The target is a bacterial OmpA-like domain-containing protein, or possibly one domain of it, and the binder is a nanobody of 120 residues.

Target sequence: MIHFDFDRAILRPGDVQVLDEKLPILRDNPQLRIRVAGNCDERGSDEYNLALGNRRAITAKQYLVAHGIDASRIEVVSYGKEKPIDPGHNEEAWAKDRNDQFENLSTNVVLR

Starting nanobody: QVQLQESGGGLVQAGGSLRLSCAASGSSISDLVVGWYRQAPGKQRELVAHSFPDGITTYADSVKGRFTISRDNAKNTVYLQMNSLKPEDTAVYYCNAFYNRDDRPFEIYWGQGTQVTVSS

Here is the predicted structure of the unmutated complex.
């Protein structure tokens, strides 16, 4: 998981490092597909935060693709402010809610 | 638009030092996150260090205490000082750069690489 400052989709130094640590996993497992889910804290409209969450997810995807990961292996979604990690109304909660989550899609596809 | 040129690689004995340079053109490094990566034969490319415009630096655990990343804005160049070199540091070293902004499309620019060979 990576985190963002208020109203930003800029990668923090520690989060660049988290993304770099994912690269060998993705390269060593070429069948692995992931979803990047962009999320926001509660402030602002639903429509604004859907767009912001999408930019957060796209930024992380673009970083991985620029390092050679096939774009078709990375889905992006935005949940805007709909899925808070912490529903509190303070900066401690909001800092947790401003995130991208990385979901493994390769183990979740079970259909007949 | 942004072009990066690495230099300073070469052959050095174990325990020696080298300084790599990443010279940028087409943009000021004051606007760029610059990273050093390396790739040894038969291995994946791995992070070495990042330099952020605000002065923050980060290092891979394998190089902490031996390598130092720095910038010279006047020369538009980022350096990697490599001390106490080991044979396992043998690799092609690449720099890359990106604007860390959310008001423009994300894009990473890569140099062509410089060979570092550390002999025992």
């Amino acid at each position: 998981m990576i985190h963002f400052d208020f109203d930003r989709a800029i990668l923090r130094p520690g989060d660049v490092q988290v993304l770099d640590e994912k690269l060998p996993i993705l390269r060593d497992n070429p069948q692995l597909r992931i979803r990047v889910a962009g999320n926001c804290d509660e402030r602002g409209s639903d429509e604004y935060n859907l767009a912001l969450g999408n930019r957060r997810a796209i930024t992380a995807k673009q970083y991985l693709v620029a390092h050679g990961i096939d774009a078709s292996r990375i889905e992006v979604v935005s949940y805007g402010k709909e899925k808070p990690i912490d529903p509190g109304h303070n900066e401690e909660a909001w800092a947790k809610d401003r995130n991208d989550q990385f979901e493994n899609l390769s183990t979740n596809v079970v259909l007949r | 638009q942004v072009q990066l040129q690495e230099s300073g690689g070469g052959l050095v004995q174990a325990g020696g030092s080298l300084r790599l340079s990443c010279a940028a053109s087409g943009s000021s490094i004051s606007d760029l996150v610059v990273g050093w990566y390396r790739q040894a034969p038969g291995k994946q490319r791995e992070l070495v260090a990042h330099s952020f415009p605000d002065g923050i630096t980060t290092y891979a655990d394998s190089v902490k205490g031996r390598f130092t990343i720095s910038r010279d804005n006047a020369k538009n160049t980022v350096y990697l000082q490599m001390n106490s070199l080991k044979p396992e540091d043998t690799a092609v070293y690449y720099c890359n750069a990106f604007y860390n902004r959310d008001d423009r499309p994300f894009e990473i620019y890569w140099g062509q690489g410089t060979q570092v060979t550390v002999s025992s």

The site spans a target loop, D7 to R12, and helical stretches running from P13 to D28 and from R55 to H67. It mixes charged side chains with nonpolar ones such as L11, P13, V16 and the ring of Y63. The starting nanobody covers P13 and V16 with CDR2, lays CDR3 across the loop and Y63, and meets D20, R27 and H67 with its framework.

All structures and outcomes here are computed, and none is measured. Numbering is sequential along each chain, with no antibody scheme applied. Each candidate is made from, and compared with, the best design so far, called the template.

## Candidate 1: F52->W, D102->E, I108->M

With F52->W in CDR2 and D102->E and I108->M in CDR3, this candidate comes out ahead in the prediction. The binder's W52 keeps the old contacts with the target's P13 and V16 and extends to L11 and R12, while binder H50 loses V16. E102 retains the hydrogen bond to the target's A9 backbone, although the salt bridge to R8 becomes simple packing. M108 adds the target's H67 to Y63 and A66. Since the swaps arrive together, none can take the credit alone. This becomes the template.

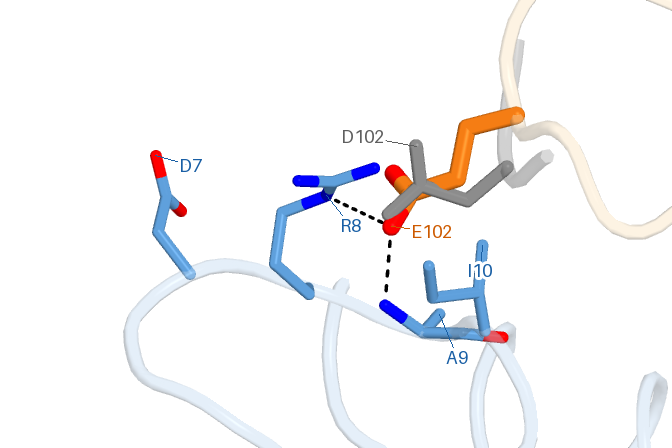
D102->E beside the target's D7, R8, A9 and I10, with the old side chain gray, the new one orange and target residues blue. Here and below, any dashes link polar atoms that lie close in one sampled model; the discussion ignores those that don't recur across predictions.

## Candidate 2: Y59->H

Y59->H, in CDR2, leaves the prediction essentially unchanged. Neither side chain holds a lasting contact with the target, so there is little to gain or lose. The template keeps Y59.

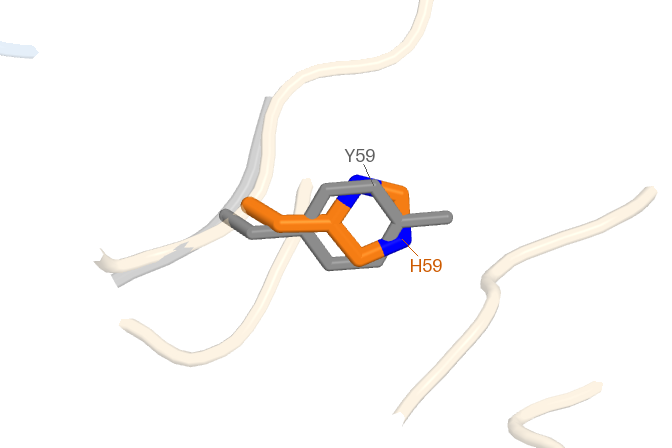
Y59->H, with no target residue near enough to draw.

## Candidate 3: E102->G

The predicted effect of E102->G is negative. Glutamate lies against the target's R8, A9 and I10 and hydrogen-bonds to the A9 backbone, whereas glycine only grazes A9, I10 and T59. Removing the side chain probably costs a grip on the target loop and may also loosen CDR3. E102 stays.

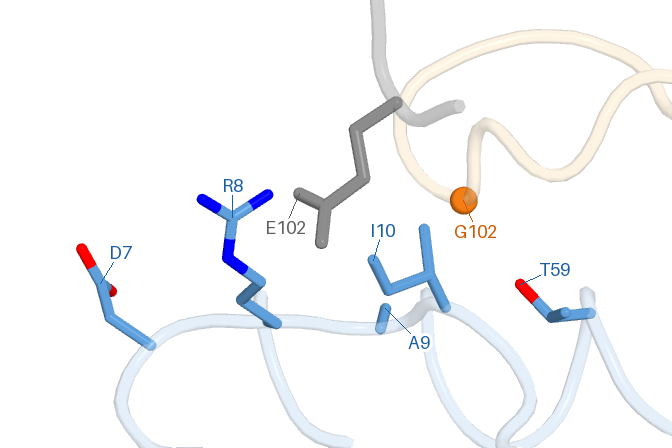
E102->G with the target's D7, R8, A9, I10 and T59.

## Candidate 4: W52->K

With W52->K, the nanobody is predicted to bind far more weakly. Tryptophan covers the target's L11, R12, P13 and V16, but the lysine variant docks differently, with K52 just brushing N29 and Q31. A flexible, charged chain is likely a poor cover for that largely nonpolar patch, especially beside the positive R12. The swap is dropped.

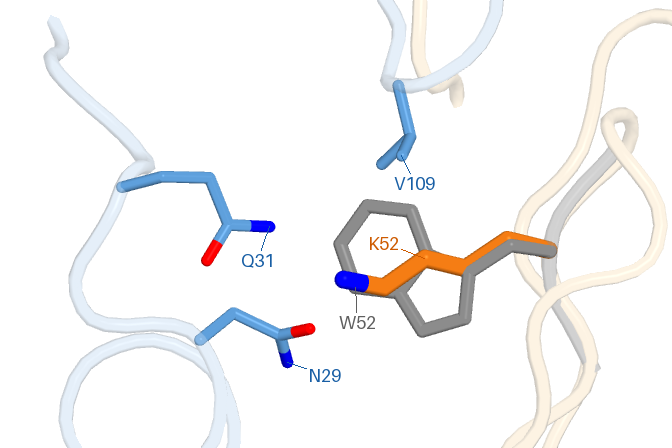
W52->K, with the old binder laid onto the new pose, near the target's N29, Q31 and V109.

## Candidate 5: W52->F

Reversing an earlier swap with W52->F makes no real difference to the prediction. Phenylalanine gives up the target's L11 and R12 but still rests on P13 and V16, which suggests that these are the contacts that matter. It also suggests that the gain in candidate 1 owes more to E102, M108 or both. The template retains W52.

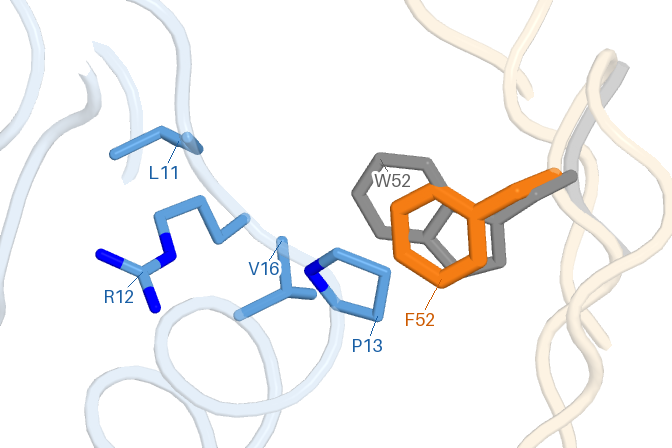
W52->F with the target's L11, R12, P13 and V16.

## Candidate 6: F106->N

F106->N, in CDR3, comes out behind in the prediction. Phenylalanine lies against the target's Q62 and Y63, while the smaller, polar asparagine reaches only Q62. Elsewhere, binder E102 gains a salt bridge to R55 and P105 meets Q62, but E102 stops packing on R8 and Y37 on D20. The lost nonpolar contact with Y63 is a plausible cause, and F106 stays.

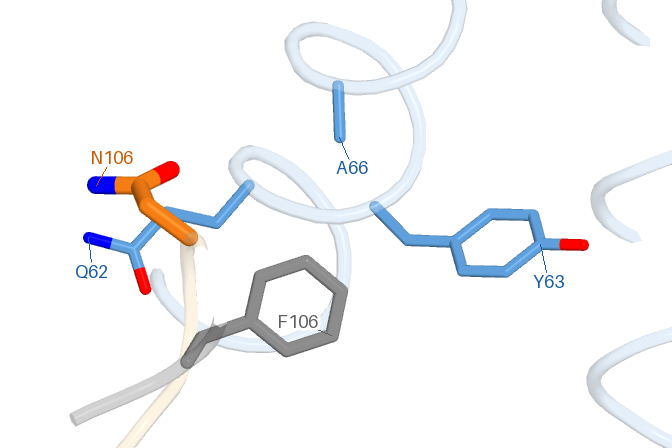
F106->N with the target's Q62, Y63 and A66.

## Candidate 7: I56->F, N100->F, F106->S

Combining I56->F in CDR2 with N100->F and F106->S in CDR3 has a strongly negative predicted effect. In the template, I56 touches the target's P13, N100 hydrogen-bonds to the L11 backbone, and F106 covers Q62 and Y63. The variant has no reliable placement, so its contacts cannot be read. Phenylalanine cannot supply asparagine's side-chain hydrogen bond, and serine offers little surface, but the blame cannot be divided. None of the swaps is kept.

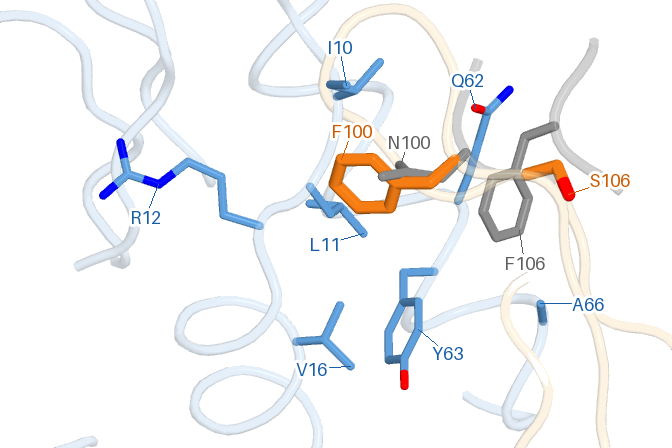
N100->F and F106->S, with the variant laid onto the earlier pose, beside the target's I10, L11, R12, V16, Q62, Y63 and A66.

## Candidate 8: W52->N, N100->W, M108->S

The set W52->N, N100->W and M108->S falls far behind in the prediction, which settles on no trustworthy complex. Small polar residues replace those covering the target's P13 and V16 and its Y63, A66 and H67, and a bulky ring replaces the amide at the L11 backbone. Any of these could be responsible. The template is unchanged.

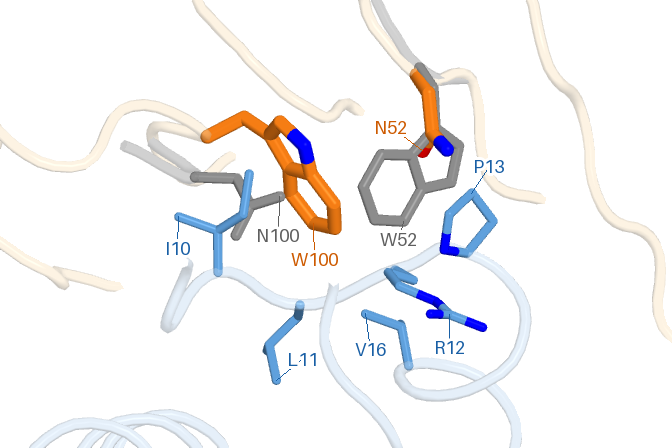
N100->W and W52->N, with the variant laid onto the earlier pose, beside the target's I10, L11, R12, P13 and V16.

## Candidate 9: N100->D

After N100->D alone, predicted binding is much weaker. The hydrogen bond and packing with the target's L11 vanish, the nanobody sits differently, and D100 finds no stable partner. Aspartate has nearly the shape of asparagine, but it is charged and its side chain cannot donate a hydrogen bond. The position therefore seems to need a compact, neutral donor, a reading consistent with the candidates carrying phenylalanine or tryptophan there. N100 stays.

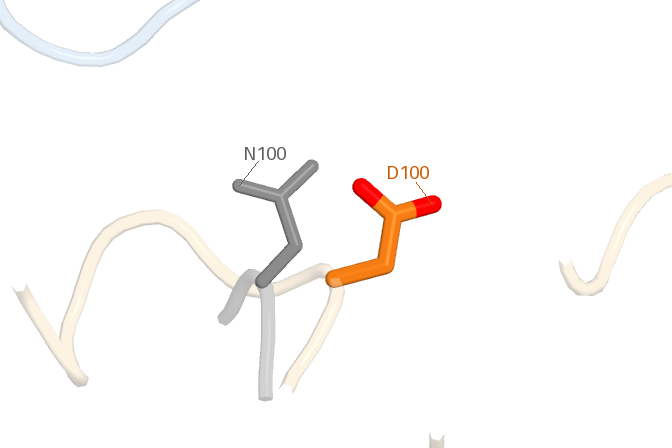
N100->D, with the old binder laid onto the new pose and no target residue within drawing range.

## Candidate 10: F106->L

F106->L comes out about level with the template. Leucine still packs against the target's Q62 and Y63, and a backbone hydrogen bond to Q62 appears. Binder Y37 gains a hydrogen bond to H67, while N100 loses its packing on L11. Taken with the asparagine result, this suggests that nonpolar bulk against Y63 matters more than aromaticity. The template keeps F106.

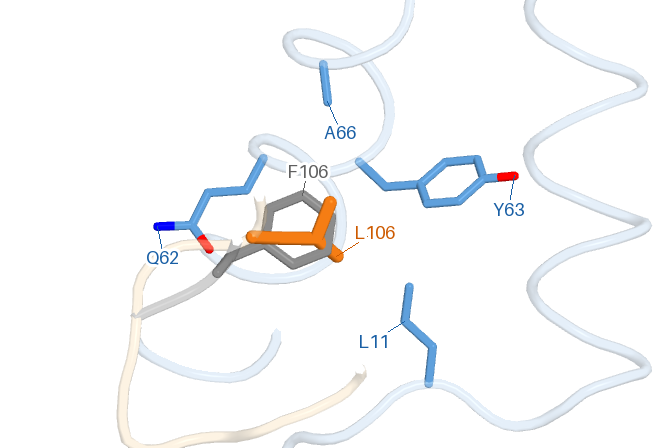
F106->L with the target's L11, Q62, Y63 and A66.

## Candidate 11: W52->R

The predicted effect of W52->R is large and negative. The cover over the target's L11, R12, P13 and V16 gives way to a complex too uncertain to interpret. Arginine echoes lysine, so size alone is apparently not enough, and this patch seems to prefer an uncharged ring to a positive chain. W52 remains.

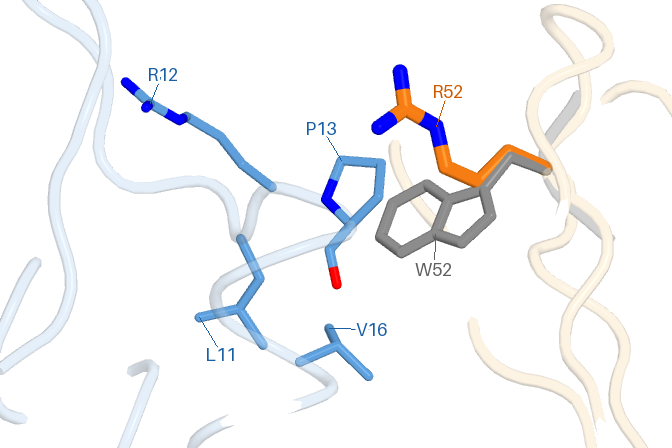
W52->R, with the variant laid onto the earlier pose, beside the target's L11, R12, P13 and V16.

## Candidate 12: S28->T

For S28->T, in CDR1, the predicted effect is neutral. Neither serine nor threonine engages the target consistently. Binder F106 picks up a contact with the target's A66, with no evident benefit, and the swap is not carried forward.

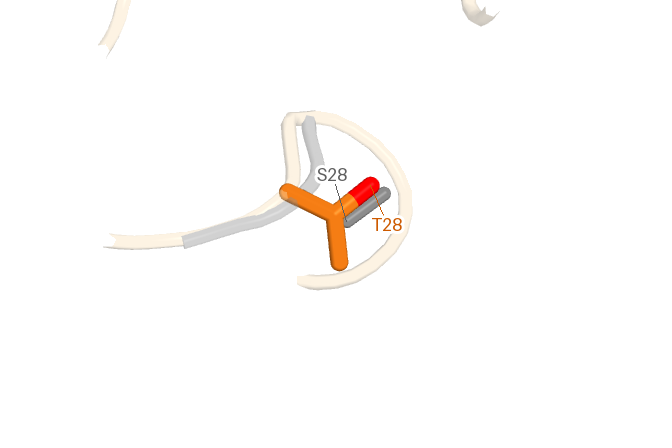
S28->T, with no target residue close enough to show.

## Candidate 13: F106->Y

With F106->Y, the nanobody is predicted to bind more tightly. Tyrosine keeps the target's Q62 and Y63 and also reaches L11 and T59. The added hydroxyl is not seen to form a hydrogen bond, so the benefit may come from a fuller fit between loop and helix. Binder Q44, L47 and T58 gain packing on the target's D28, Q17 and P13, respectively, while N100 loses its packing on L11. This is the new template.

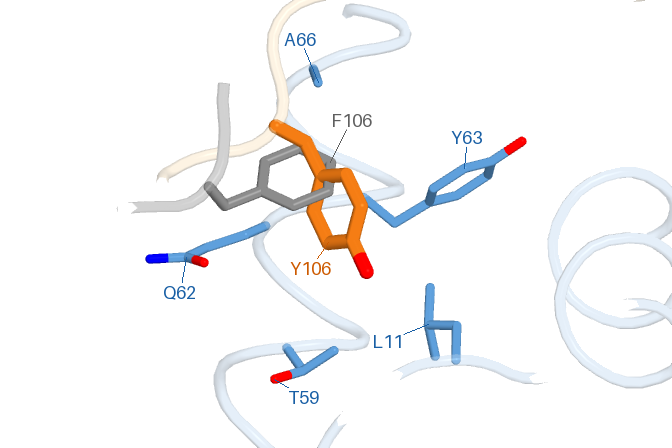
F106->Y with the target's L11, T59, Q62, Y63 and A66.

## Candidate 14: R104->Y

R104->Y, in CDR3, moves ahead in the prediction. Arginine has no persistent target contact and tyrosine only skims Q62, so direct contact explains little. However, the binder's neighbouring E102 and D103 now form salt bridges with the target's R55. Removing a positive charge may free these acidic residues to pair with the target, or the swap may reshape CDR3. Y104 joins the template.

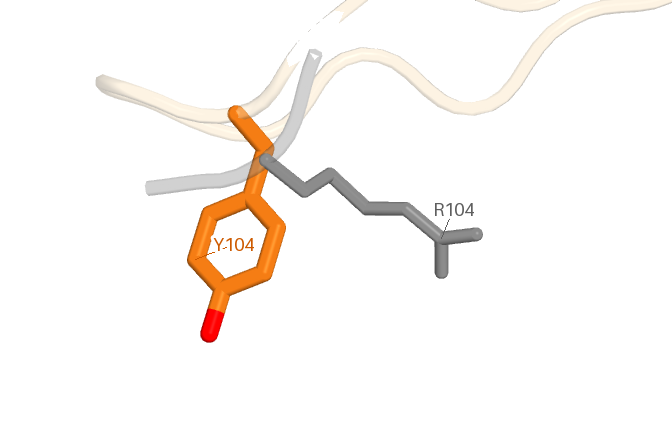
R104->Y, with no target residue near enough to appear.

## Candidate 15: Y106->H

Y106->H is predicted to weaken binding greatly. Histidine packs on the target's Q62, with a backbone hydrogen bond to it, but loses L11 and Y63. The contacts that binder Q44, L47 and T58 gained in candidate 13 also disappear. Like asparagine, this smaller, more polar side chain misses Y63, which suggests that a ring alone is insufficient. Y106 stays.

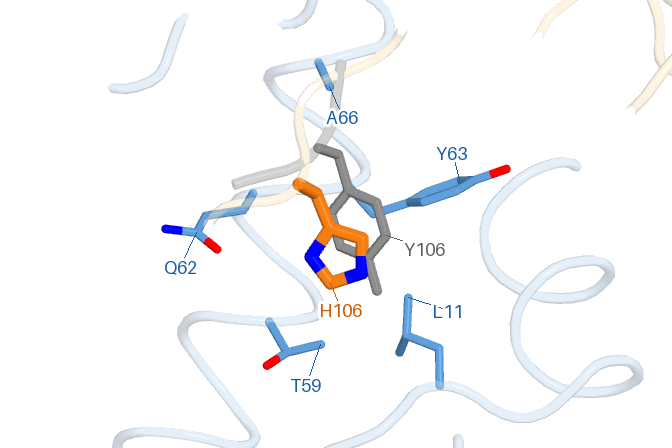
Y106->H with the target's L11, T59, Q62, Y63 and A66.

## Candidate 16: Y59->H

Repeated on the current template, Y59->H again leaves predicted binding about the same. Binder position 59 now makes a backbone hydrogen bond to the target's Q17, and it does so with either residue, so the side chain seems to matter little. Y59 is retained.

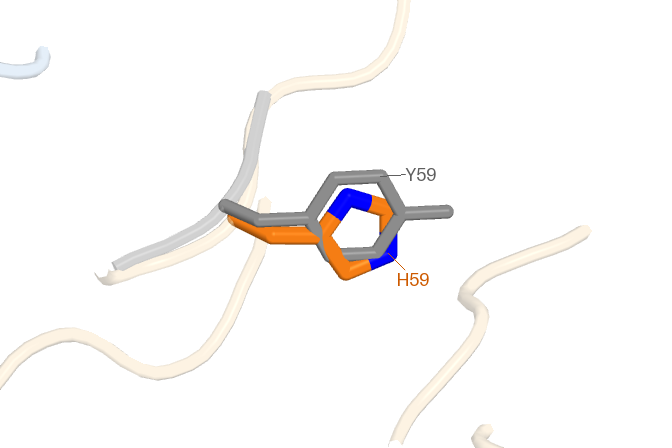
Y59->H on the later template, with no target residue drawn.

## The final design and what the target wants

The best design overall is candidate 14, carrying F52->W, D102->E, R104->Y, F106->Y and I108->M. It comes out far ahead of the starting nanobody in the prediction, and its interface is modelled with confidence.

Final nanobody: QVQLQESGGGLVQAGGSLRLSCAASGSSISDLVVGWYRQAPGKQRELVAHSWPDGITTYADSVKGRFTISRDNAKNTVYLQMNSLKPEDTAVYYCNAFYNREDYPYEMYWGQGTQVTVSS

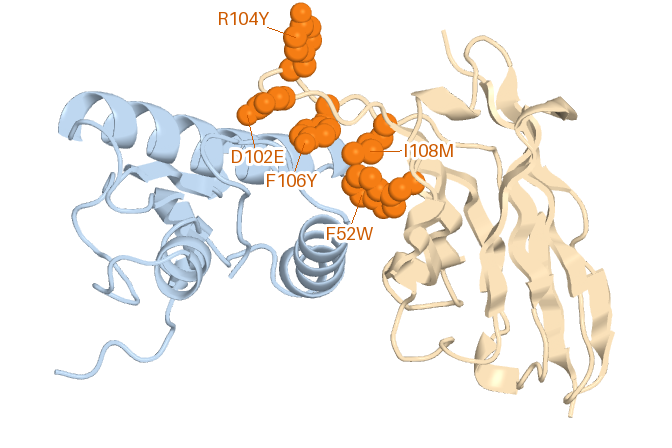
The final complex, with the target pale blue, the binder pale orange and side chains that differ from the start as orange spheres.

The predictions favor an interface carried by binder positions 52, 100, 102 and 106. Position 52 suits tryptophan or phenylalanine over the target's P13 and V16. Position 100 suits asparagine, bonded to the L11 backbone. Position 102 suits glutamate along the target loop, where it ends up pairing with R8 and R55. Position 106 needs a sizeable, mostly nonpolar side chain against Y63, with tyrosine the best of those tried. At 104, tyrosine is favored over arginine, probably for indirect reasons.

Binder M108 and the framework's Y37, Q44, L47 and W110 also line the modelled interface, though none is tested alone, while the swaps at 28 and 59 make little difference. The predictions argue against positive charge at 52, aspartate at 100, glycine at 102, and smaller polar side chains at 106.